# Minibinder substitutions against the DUF6869 domain-containing protein of Permianibacter aggregans

Target sequence: MNSVLNERYLHSHMTNNIDSPDFVAAYVRSLYAASVAERFDTQDSWASDAVTLIAFDDPQKLISIVLRVLDTDPPDEILPVLAAGPLEDYLCHCGIDAIENLERLVENNAQLRNLLGGVWKNSMSDLVWERVQKIWDRTGWDGN

Starting binder sequence: SMTLKELKERAESFKKEIDSLYAAGQGSDTLDYLNVSVNQILEEIDNGFDDGPLLFFALSKIELGLPYHRAKQAQ

Here is the predicted structure of the unmutated complex.
Amino acid sequence: MNSVLNERYLHSHMTNNIDSPDFVAAYVRSLYAASVAERFDTQDSWASDAVTLIAFDDPQKLISIVLRVLDTDPPDEILPVLAAGPLEDYLCHCGIDAIENLERLVENNAQLRNLLGGVWKNSMSDLVWERVQKIWDRTGWDGN
Amino acid sequence: SMTLKELKERAESFKKEIDSLYAAGQGSDTLDYLNVSVNQILEEIDNGFDDGPLLFFALSKIELGLPYHRAKQAQ
């Protein structure tokens, strides 16, 4: 168990290149496989592992990843994990800076405003959580 | 594919590991985040949340976060 987890950790660090032209497509495929086919260990898992590790190492990068994915007009099936994954992590780890940035970004991005409807509170402060709820669009989040 | 019972058991196993790390004096900001995350997963399951793929994905974050925490502690 530990040697398999250590290998996955090391592999992600060695291949963690979110600037690669292949990254966004690999990430969307990995999220789709998990969400639709319940396949969680695929050739694209390096991309989802990289995003998970970025949440711990460099959470400020998460919002650009979320926006890059949204720009692909992704299938609706990945939106719950995109929201409760990197978007929620961004808010949890970057706090006030994240919600201030999101308040500006949603003014011209209805897609992002709706994605926010899928986040959980998790470790957000009450202040951050209150501000998220003032800007989100919950349409479509009650019947997933 | 895992059942909700299996997902809950996996979350409880992670919680036990996290509690043991705290008891051993090995707290960290990473461990604090993982602790809040696993508690939220357990609460959601207890409240009837049943999206298995989303729960598995949330648990995968904890699965990767624990060796990350351990590697940081070893430095």
């Amino acid at each position: 168990m530990n040697s398999v987890l250590n290998e996955r950790y090391l592999h992600s660090h060695m291949t963690n290149n979110i600037d690669s032209p292949d990254f966004v497509a690999a990430y969307v495929r990995s999220l789709y496989a998990a969400s639709v086919a319940e396949r969680f260990d695929t050739q694209d898992s390096w991309a989802s592992d990289a995003v998970t590790l970025i949440a711990f190492d460099d959470p400020q990068k998460l919002i650009s990843i979320v926006l890059r994915v949204l720009d692909t007009d992704p299938p609706d099936e990945i939106l719950p994990v995109l929201a409760a994954g990197p978007l929620e992590d961004y808010l949890c780890h970057c706090g006030i800076d994240a919600i201030e940035n999101l308040e500006r970004l949603v003014e011209n991005n209805a897609q992002l405003r709706n994605l926010l409807g899928g986040v959980w509170k998790n470790s957000m402060s009450d202040l951050v959580w209150e501000r998220v709820q003032k800007i989100w669009d919950r349409t479509g989040w009650d019947g997933n | 594919s895992m059942t909700l019972k299996e997902l809950k058991e996996r979350a409880e196993s992670f919680k036990k590991e996290i509690d043991s790390l705290y008891a051993a004096g090995q707290g960290s900001d990473t461990l604090d985040y993982l602790n809040v995350s696993v508690n939220q997963i357990l609460e959601e399951i207890d409240n009837g949340f049943d999206d298995g793929p989303l729960l598995f994905f949330a648990l995968s974050k904890i699965e990767l976060g624990l060796p990350y925490h351990r590697a940081k502690q070893a430095q």

The 75-residue binder meets its target, the DUF6869 protein, mainly through its second and third helices. Helix 2 lies against target Phe56, Asp89 and His93 and the loop running from Trp120 to Ser123. Helix 3 covers a largely nonpolar surface that includes target Leu31, Phe40, Leu53, Pro80 and Val81, and it also reaches the acidic Asp57 and Asp89.

Every structure and binding outcome described here is a computational prediction, with no measurement behind it. Each variant makes one substitution in the running best, which at first is the starting design.

## 1. p.Gly65Tyr

Binder Gly65, in helix 3, only grazes target Phe56. Given p.Gly65Tyr, the variant is expected to fall far short of the running best in binding the target.

Tyr65 rests against target Thr52 and Phe56 and hydrogen-bonds to Asp89, but binder Leu34, Gln40 and Pro53 all lose contacts. A large ring where there was no side chain probably wedges the surfaces apart. Glycine stays.

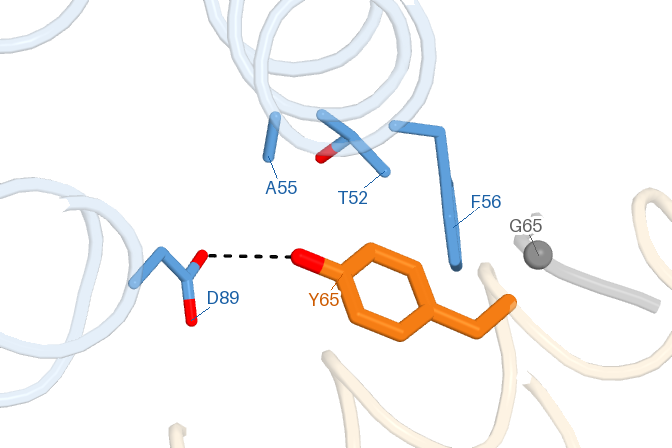
The p.Gly65Tyr site, with the old residue in gray, the new side chain in orange and target Thr52, Phe56 and Asp89 in blue. Here and below, any dashes link polar atoms that lie close in one sampled model; the text follows the consensus of the predictions, so the two can differ.

## 2. p.Glu63Tyr

Binder Glu63, in helix 3, lies against Leu5 near the target's N-terminus. Against the target, the p.Glu63Tyr form is predicted to perform on a par with the running best.

Tyr63 contacts target Thr52, Ala55 and Asp89, hydrogen-bonding to the last. The binder sits in a different pose, however, so these contacts cannot be read as additions to the original interface. The substitution is not kept.

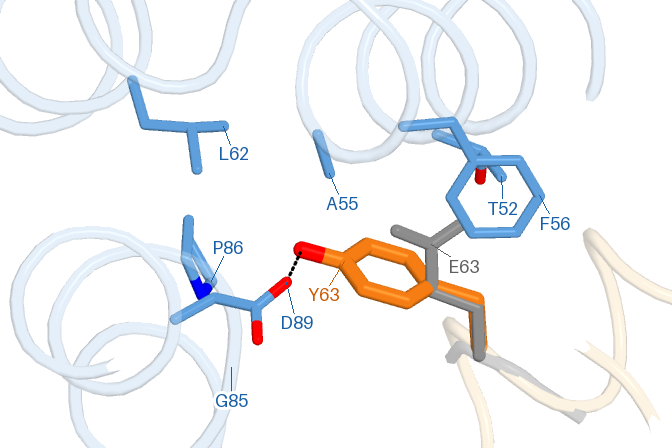
The p.Glu63Tyr site with target Thr52, Ala55 and Asp89, the old binder superposed on the new pose.

## 3. p.Val36Ile

In helix 2, binder Val36 meets the target loop at Asn122 and Ser123. Versus the running best, the p.Val36Ile variant is modelled as a roughly equally good binder.

Ile36 touches only Ser123. Its extra carbon appears to find nothing useful to fill on this polar loop, and valine stays.

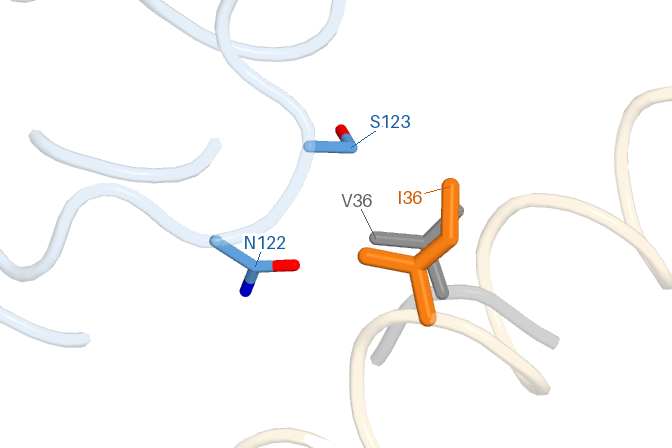
The p.Val36Ile site beside target Asn122 and Ser123.

## 4. p.Leu34Met

Consider p.Leu34Met, at a helix 2 position that leans on target Phe56. Relative to the running best, predicted affinity is neither appreciably raised nor lowered.

Met34 keeps the Phe56 contact, suggesting that either nonpolar chain can cover the ring. The binder's ends gain contacts with target Glu38 and Glu7, while binder Tyr68 and Ala71 leave target Tyr9. Leucine is retained.

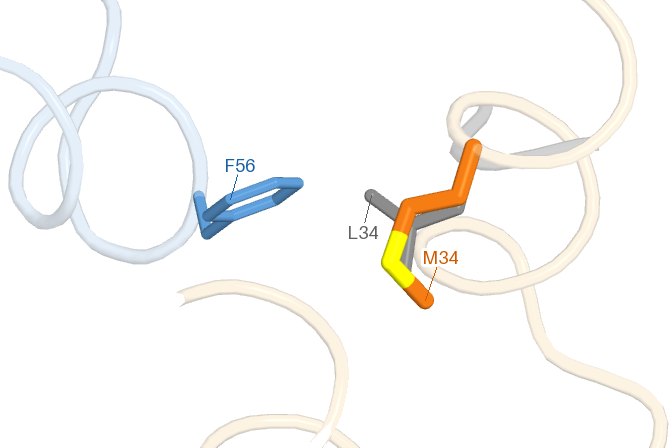
The p.Leu34Met site beside target Phe56.

## 5. p.Phe57Arg

Binder Phe57 projects from helix 3 onto target Leu31, Val81 and Gly85. The model says p.Phe57Arg greatly weakens the interface with the target.

Arg57 still reaches Val81 and hydrogen-bonds to target Thr52, but gives up Leu31 and Gly85. The hydrogen bond probably cannot repay the loss of aromatic packing and the cost of moving a charge out of water into a nonpolar patch. Phenylalanine stays.

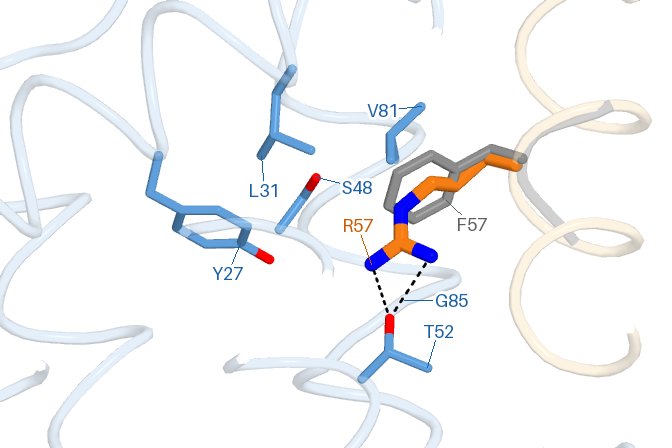
The p.Phe57Arg site among target Leu31, Thr52, Val81 and Gly85.

## 6. p.Gln40Leu

Binder Gln40, in helix 2, lies along target Trp120 and Asn122 and hydrogen-bonds to the Asn122 backbone. By prediction, p.Gln40Leu makes little difference to binding.

Leu40 touches both residues but cannot form the hydrogen bond. Nonpolar packing against the tryptophan may compensate, leaving no net gain. Glutamine remains.

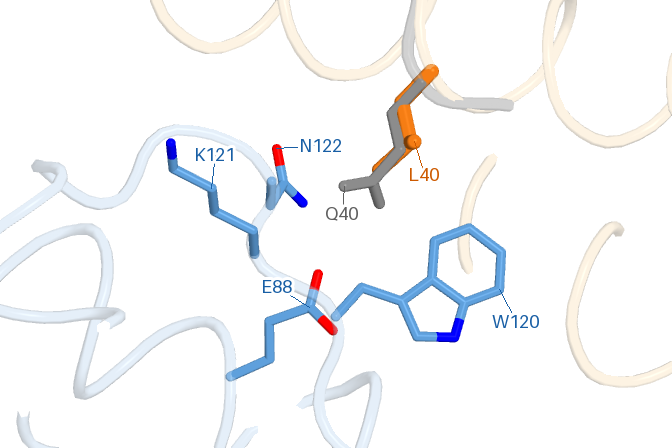
The p.Gln40Leu site with target Trp120, Lys121 and Asn122.

## 7. p.Glu44Lys

Binder Glu44, further along helix 2, rests against target Trp120. Given p.Glu44Lys, the variant is expected to surpass the running best by a wide margin in binding the target.

Lys44 has the same partner. Binder Leu54 now also reaches Trp120, and binder Ala71 trades target Tyr9 for Asn6, but these shifts hardly explain so large a gain. Charge is a plausible cause: a cation suits the face of an indole ring, and the site is acidic overall. The substitution is carried forward.

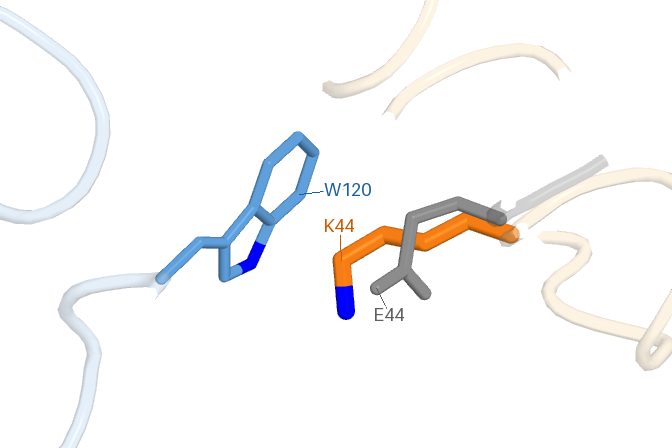
The p.Glu44Lys site beside target Trp120.

## 8. p.Leu64His

Binder Leu64, in helix 3, covers target Asp49, Thr52 and Leu53. The p.Leu64His form is computed to perform about as well against the target as the running best, which now carries Lys44.

His64 merely brushes target Arg8, Asp49 and Thr52, while binder Lys61 gains a salt bridge to target Glu88. That bridge may offset the looser packing, or the leucine may contribute little. Leucine stays.

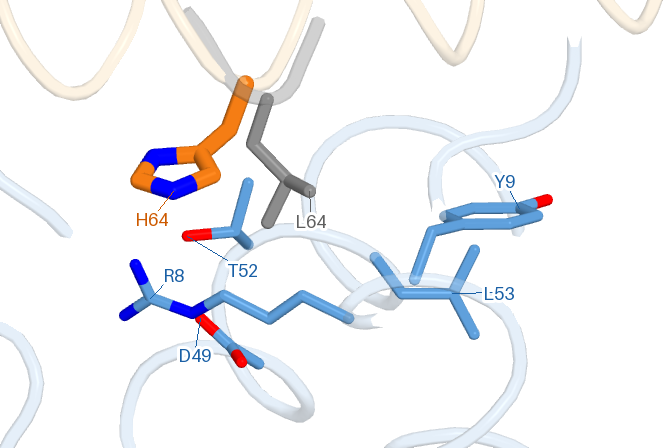
The p.Leu64His site with target Arg8, Asp49, Thr52 and Leu53.

## 9. p.Leu54Met

Early in helix 3, binder Leu54 sits against target Pro80, Val81 and Trp120. Versus the running best, the p.Leu54Met variant is predicted to be the weaker binder.

Met54 keeps all those partners, and only the contact of binder Ala71 with target Asn6 disappears, so the contacts explain little. Branched leucine may fit better than methionine, whose flexible chain costs more to hold still. The substitution is dropped.

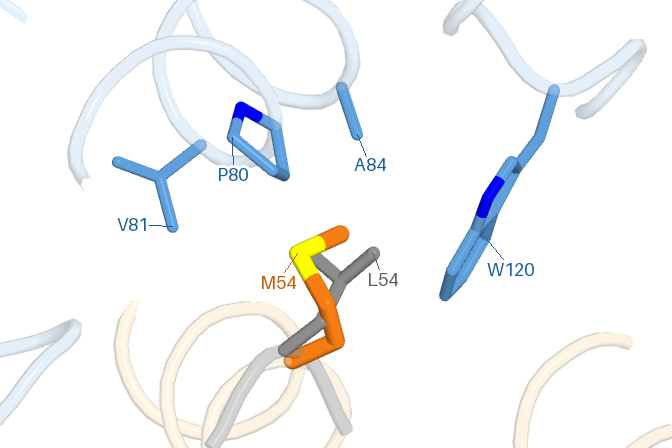
The p.Leu54Met site among target Pro80, Val81 and Trp120.

## 10. p.Lys61Asn

Consider p.Lys61Asn in helix 3. The lysine lies against target Thr52, hydrogen-bonds to the Ala84 backbone and forms a salt bridge with Asp89. Relative to the running best, computed affinity is sharply lowered.

Asn61 makes only glancing contact with target Thr52, Phe56 and Asp89. Being short and neutral, it probably lacks both the reach and the charge that this position needs. Lysine stays.

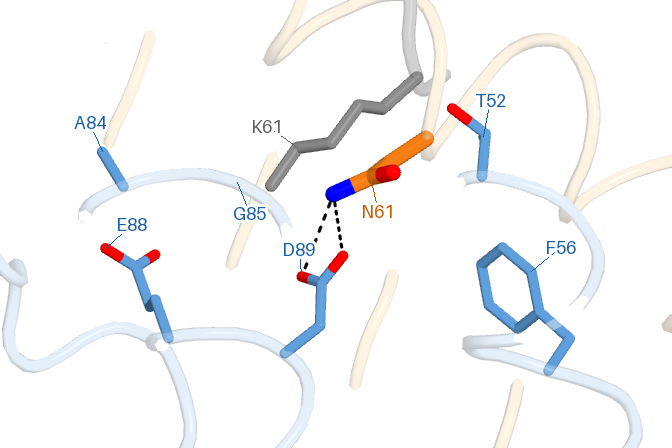
The p.Lys61Asn site with target Thr52, Phe56, Ala84 and Asp89.

## 11. p.Leu54Tyr

This variant puts an aromatic ring in place of binder Leu54, the helix 3 residue touching target Pro80, Val81 and Trp120. The model says p.Leu54Tyr severely weakens the interface.

Tyr54 contacts target Ala84 and Trp120 but leaves Pro80 and Val81, and binder Tyr68 loses target Leu53. Together with the methionine result, this suggests that the surface selects for leucine's size and shape as well as its nonpolar character. Leucine is retained.

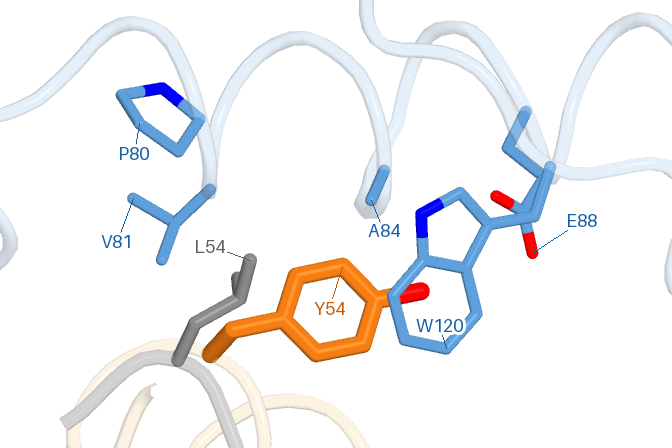
The p.Leu54Tyr site with target Pro80, Val81, Ala84 and Trp120.

## 12. p.Val36Thr

Threonine replaces binder Val36, which faces target Asn122 and Ser123 from helix 2. In the prediction, p.Val36Thr makes essentially no difference to binding.

Thr36, similar in shape to valine, keeps both contacts, with mixed gains and losses elsewhere. Since isoleucine is also tolerated, the position seems indifferent to modest changes in size or polarity. Valine remains.

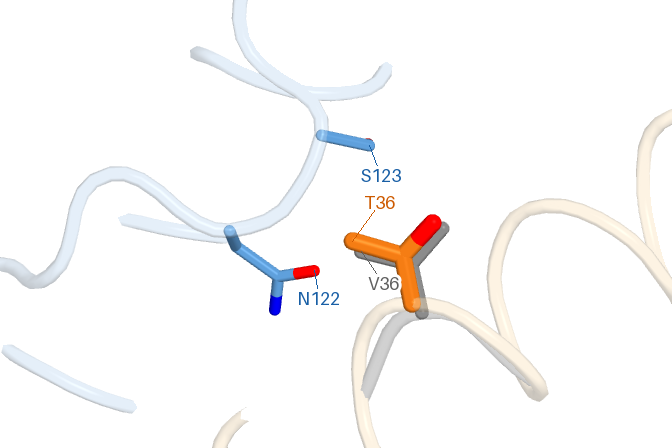
The p.Val36Thr site beside target Asn122 and Ser123.

## 13. p.Tyr33Trp

Binder Tyr33, in helix 2, nestles against target Phe56, Cys92 and His93 and hydrogen-bonds to Asp89. Given p.Tyr33Trp, the variant is expected to fall short of the running best in binding.

Trp33 touches target Ala55, Phe56, Asp89 and His93 without that hydrogen bond. Binder Lys61 also loses its bond to the target Ala84 backbone, and binder Phe57 loses target Gly85. The missing hydroxyl and the added bulk may both contribute. Tyrosine stays.

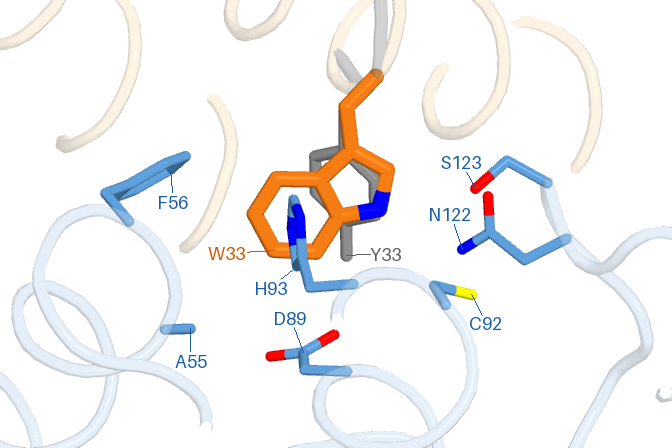
The p.Tyr33Trp site among target Phe56, Asp89, Cys92 and His93.

## 14. p.Ala58Arg

Binder Ala58, in helix 3, touches target Trp120. Against the target, the p.Ala58Arg form is predicted to perform better than the running best.

Arg58 keeps Trp120, adds target Ala84 and forms a salt bridge with Glu88. Binder Phe57 and Lys61 gain contacts with target Ala84 and Gly85 respectively, although binder Leu54 leaves Trp120. The long side chain probably helps by filling spare room while delivering a positive charge to an acid beyond alanine's reach. The substitution is carried forward alongside Lys44.

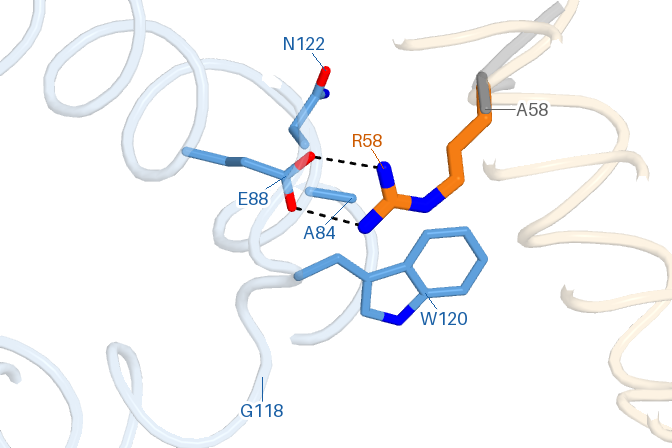
The p.Ala58Arg site with target Ala84, Glu88 and Trp120.

## 15. p.Ala71Ile

Near the end of helix 3, binder Ala71 now touches target Glu7. Versus the running best, the p.Ala71Ile variant is expected to be about as good a binder.

Ile71 reaches target Leu10 as well as Glu7, and binder Tyr68 picks up target Met14. Extra packing at this edge of the interface appears to be worth little, and alanine stays.

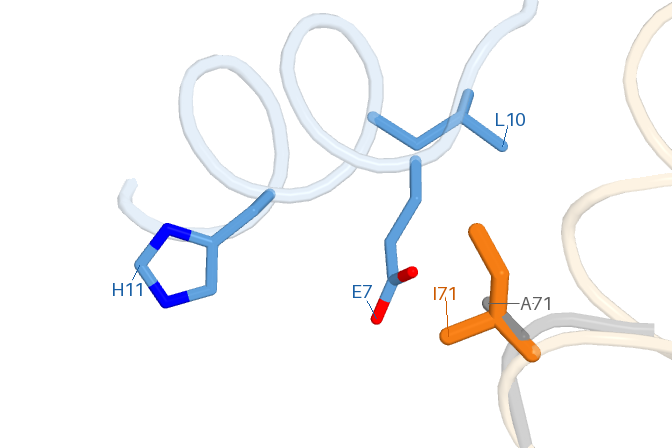
The p.Ala71Ile site beside target Glu7, Leu10 and His11.

## 16. p.Pro53Ala

Consider p.Pro53Ala, early in helix 3, where the proline meets target Ser35. Relative to the running best, modelled affinity is essentially unchanged.

Ala53 keeps Ser35 and adds target Glu38, to which its backbone hydrogen-bonds. Removing proline frees a backbone amide, but the lost rigidity may cancel any benefit. Proline is retained.

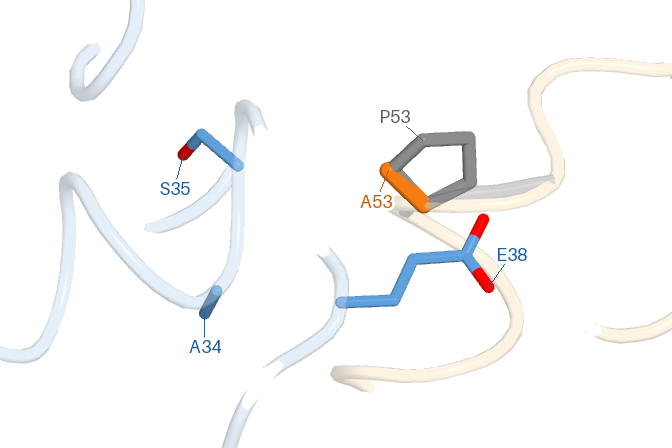
The p.Pro53Ala site with target Ala34, Ser35 and Glu38.

## 17. p.Met2Phe

Met2, in the binder's N-terminal loop, scarcely reaches target Glu38. The model says p.Met2Phe leaves the interface about as strong as before.

Phe2 hydrogen-bonds to Glu38 through its backbone, which requires no particular side chain. The ring itself finds no partner on the target, which may explain the lack of effect. Methionine stays.

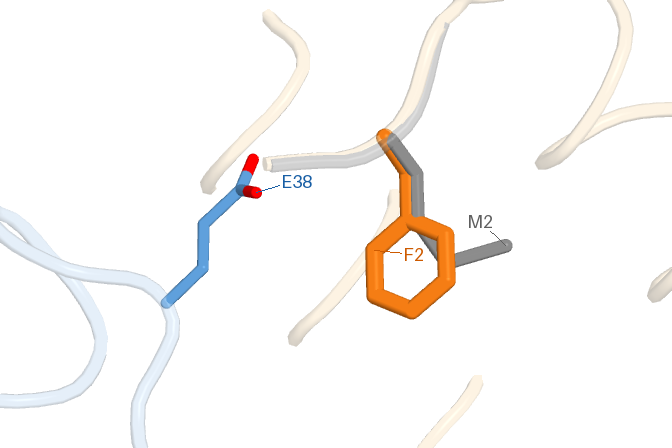
The p.Met2Phe site beside target Glu38.

## 18. p.Phe56Tyr

The binder's own Phe56, in helix 3, lies against target Glu38 and Phe40. As computed, p.Phe56Tyr makes no real difference to binding.

Tyr56 keeps Phe40 and loses Glu38. The contact between aromatic rings is probably the useful part, and either residue supplies it. The substitution is not kept.

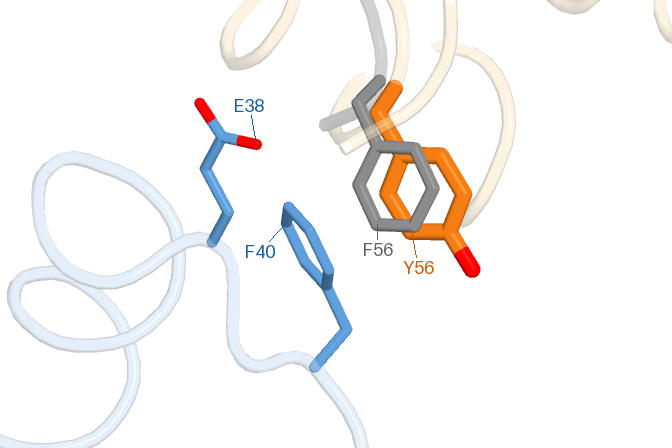
The binder's p.Phe56Tyr site with target Glu38 and Phe40.

## 19. p.Ala71Lys

Lysine replaces binder Ala71, the helix 3 residue next to target Glu7. Given p.Ala71Lys, the variant is expected to roughly equal the running best in binding the target.

Lys71 settles against target Tyr9 with no salt bridge to Glu7, and binder Glu63 gains a contact with target Leu5. As with isoleucine, the result suggests a permissive edge position. It also indicates that adding positive charge is not enough in itself. Alanine remains.

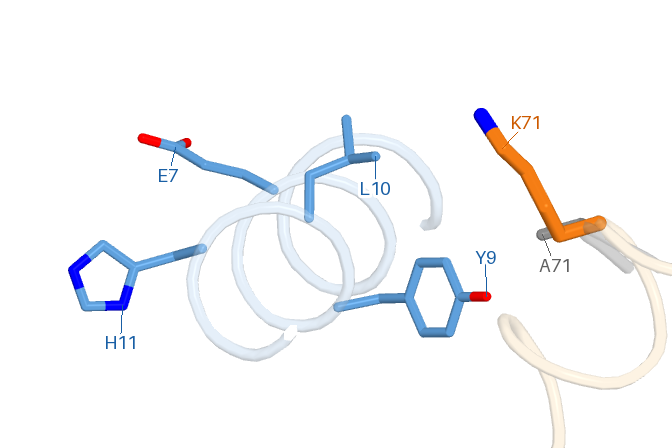
The p.Ala71Lys site with target Glu7, Tyr9 and Leu10.

## The resulting design

The best design overall carries p.Glu44Lys and p.Ala58Arg and is predicted to bind far better than the starting design, with a confidently modelled interface.

Final binder sequence: SMTLKELKERAESFKKEIDSLYAAGQGSDTLDYLNVSVNQILEKIDNGFDDGPLLFFRLSKIELGLPYHRAKQAQ

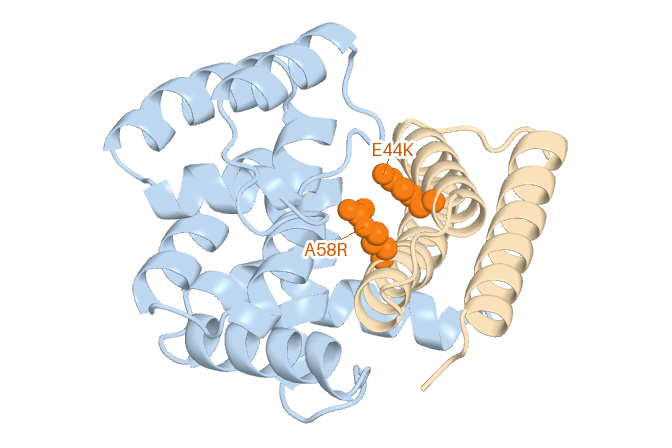
The final complex, with the target in pale blue, the binder in pale orange and the side chains from p.Glu44Lys and p.Ala58Arg as orange spheres.

## What this target wants from a binder

The predictions favor long, positively charged side chains facing target Trp120, Glu88 and Asp89. Binder Lys44 lies on the tryptophan, Arg58 spans it and Glu88, and Lys61 pairs with Asp89.

Next to these charges, they favor a closely fitted nonpolar core, with binder Phe57 on target Leu31 and Val81 and binder Leu54 on target Pro80 and Val81. At binder position 33, tyrosine suits the site by combining ring packing on target Phe56 and His93 with a hydrogen bond to Asp89.

The predictions argue against an acid at binder position 44, arginine at 57, a short neutral residue at 61, methionine or tyrosine at 54, tryptophan at 33 and a bulky ring in place of Gly65. Binder positions 2, 34, 36, 40, 53, 56, 64 and 71 accept the substitutions tried without predicted gain, as does 63, though with a changed pose. New contacts alone are a poor guide, especially when they come at the expense of existing packing.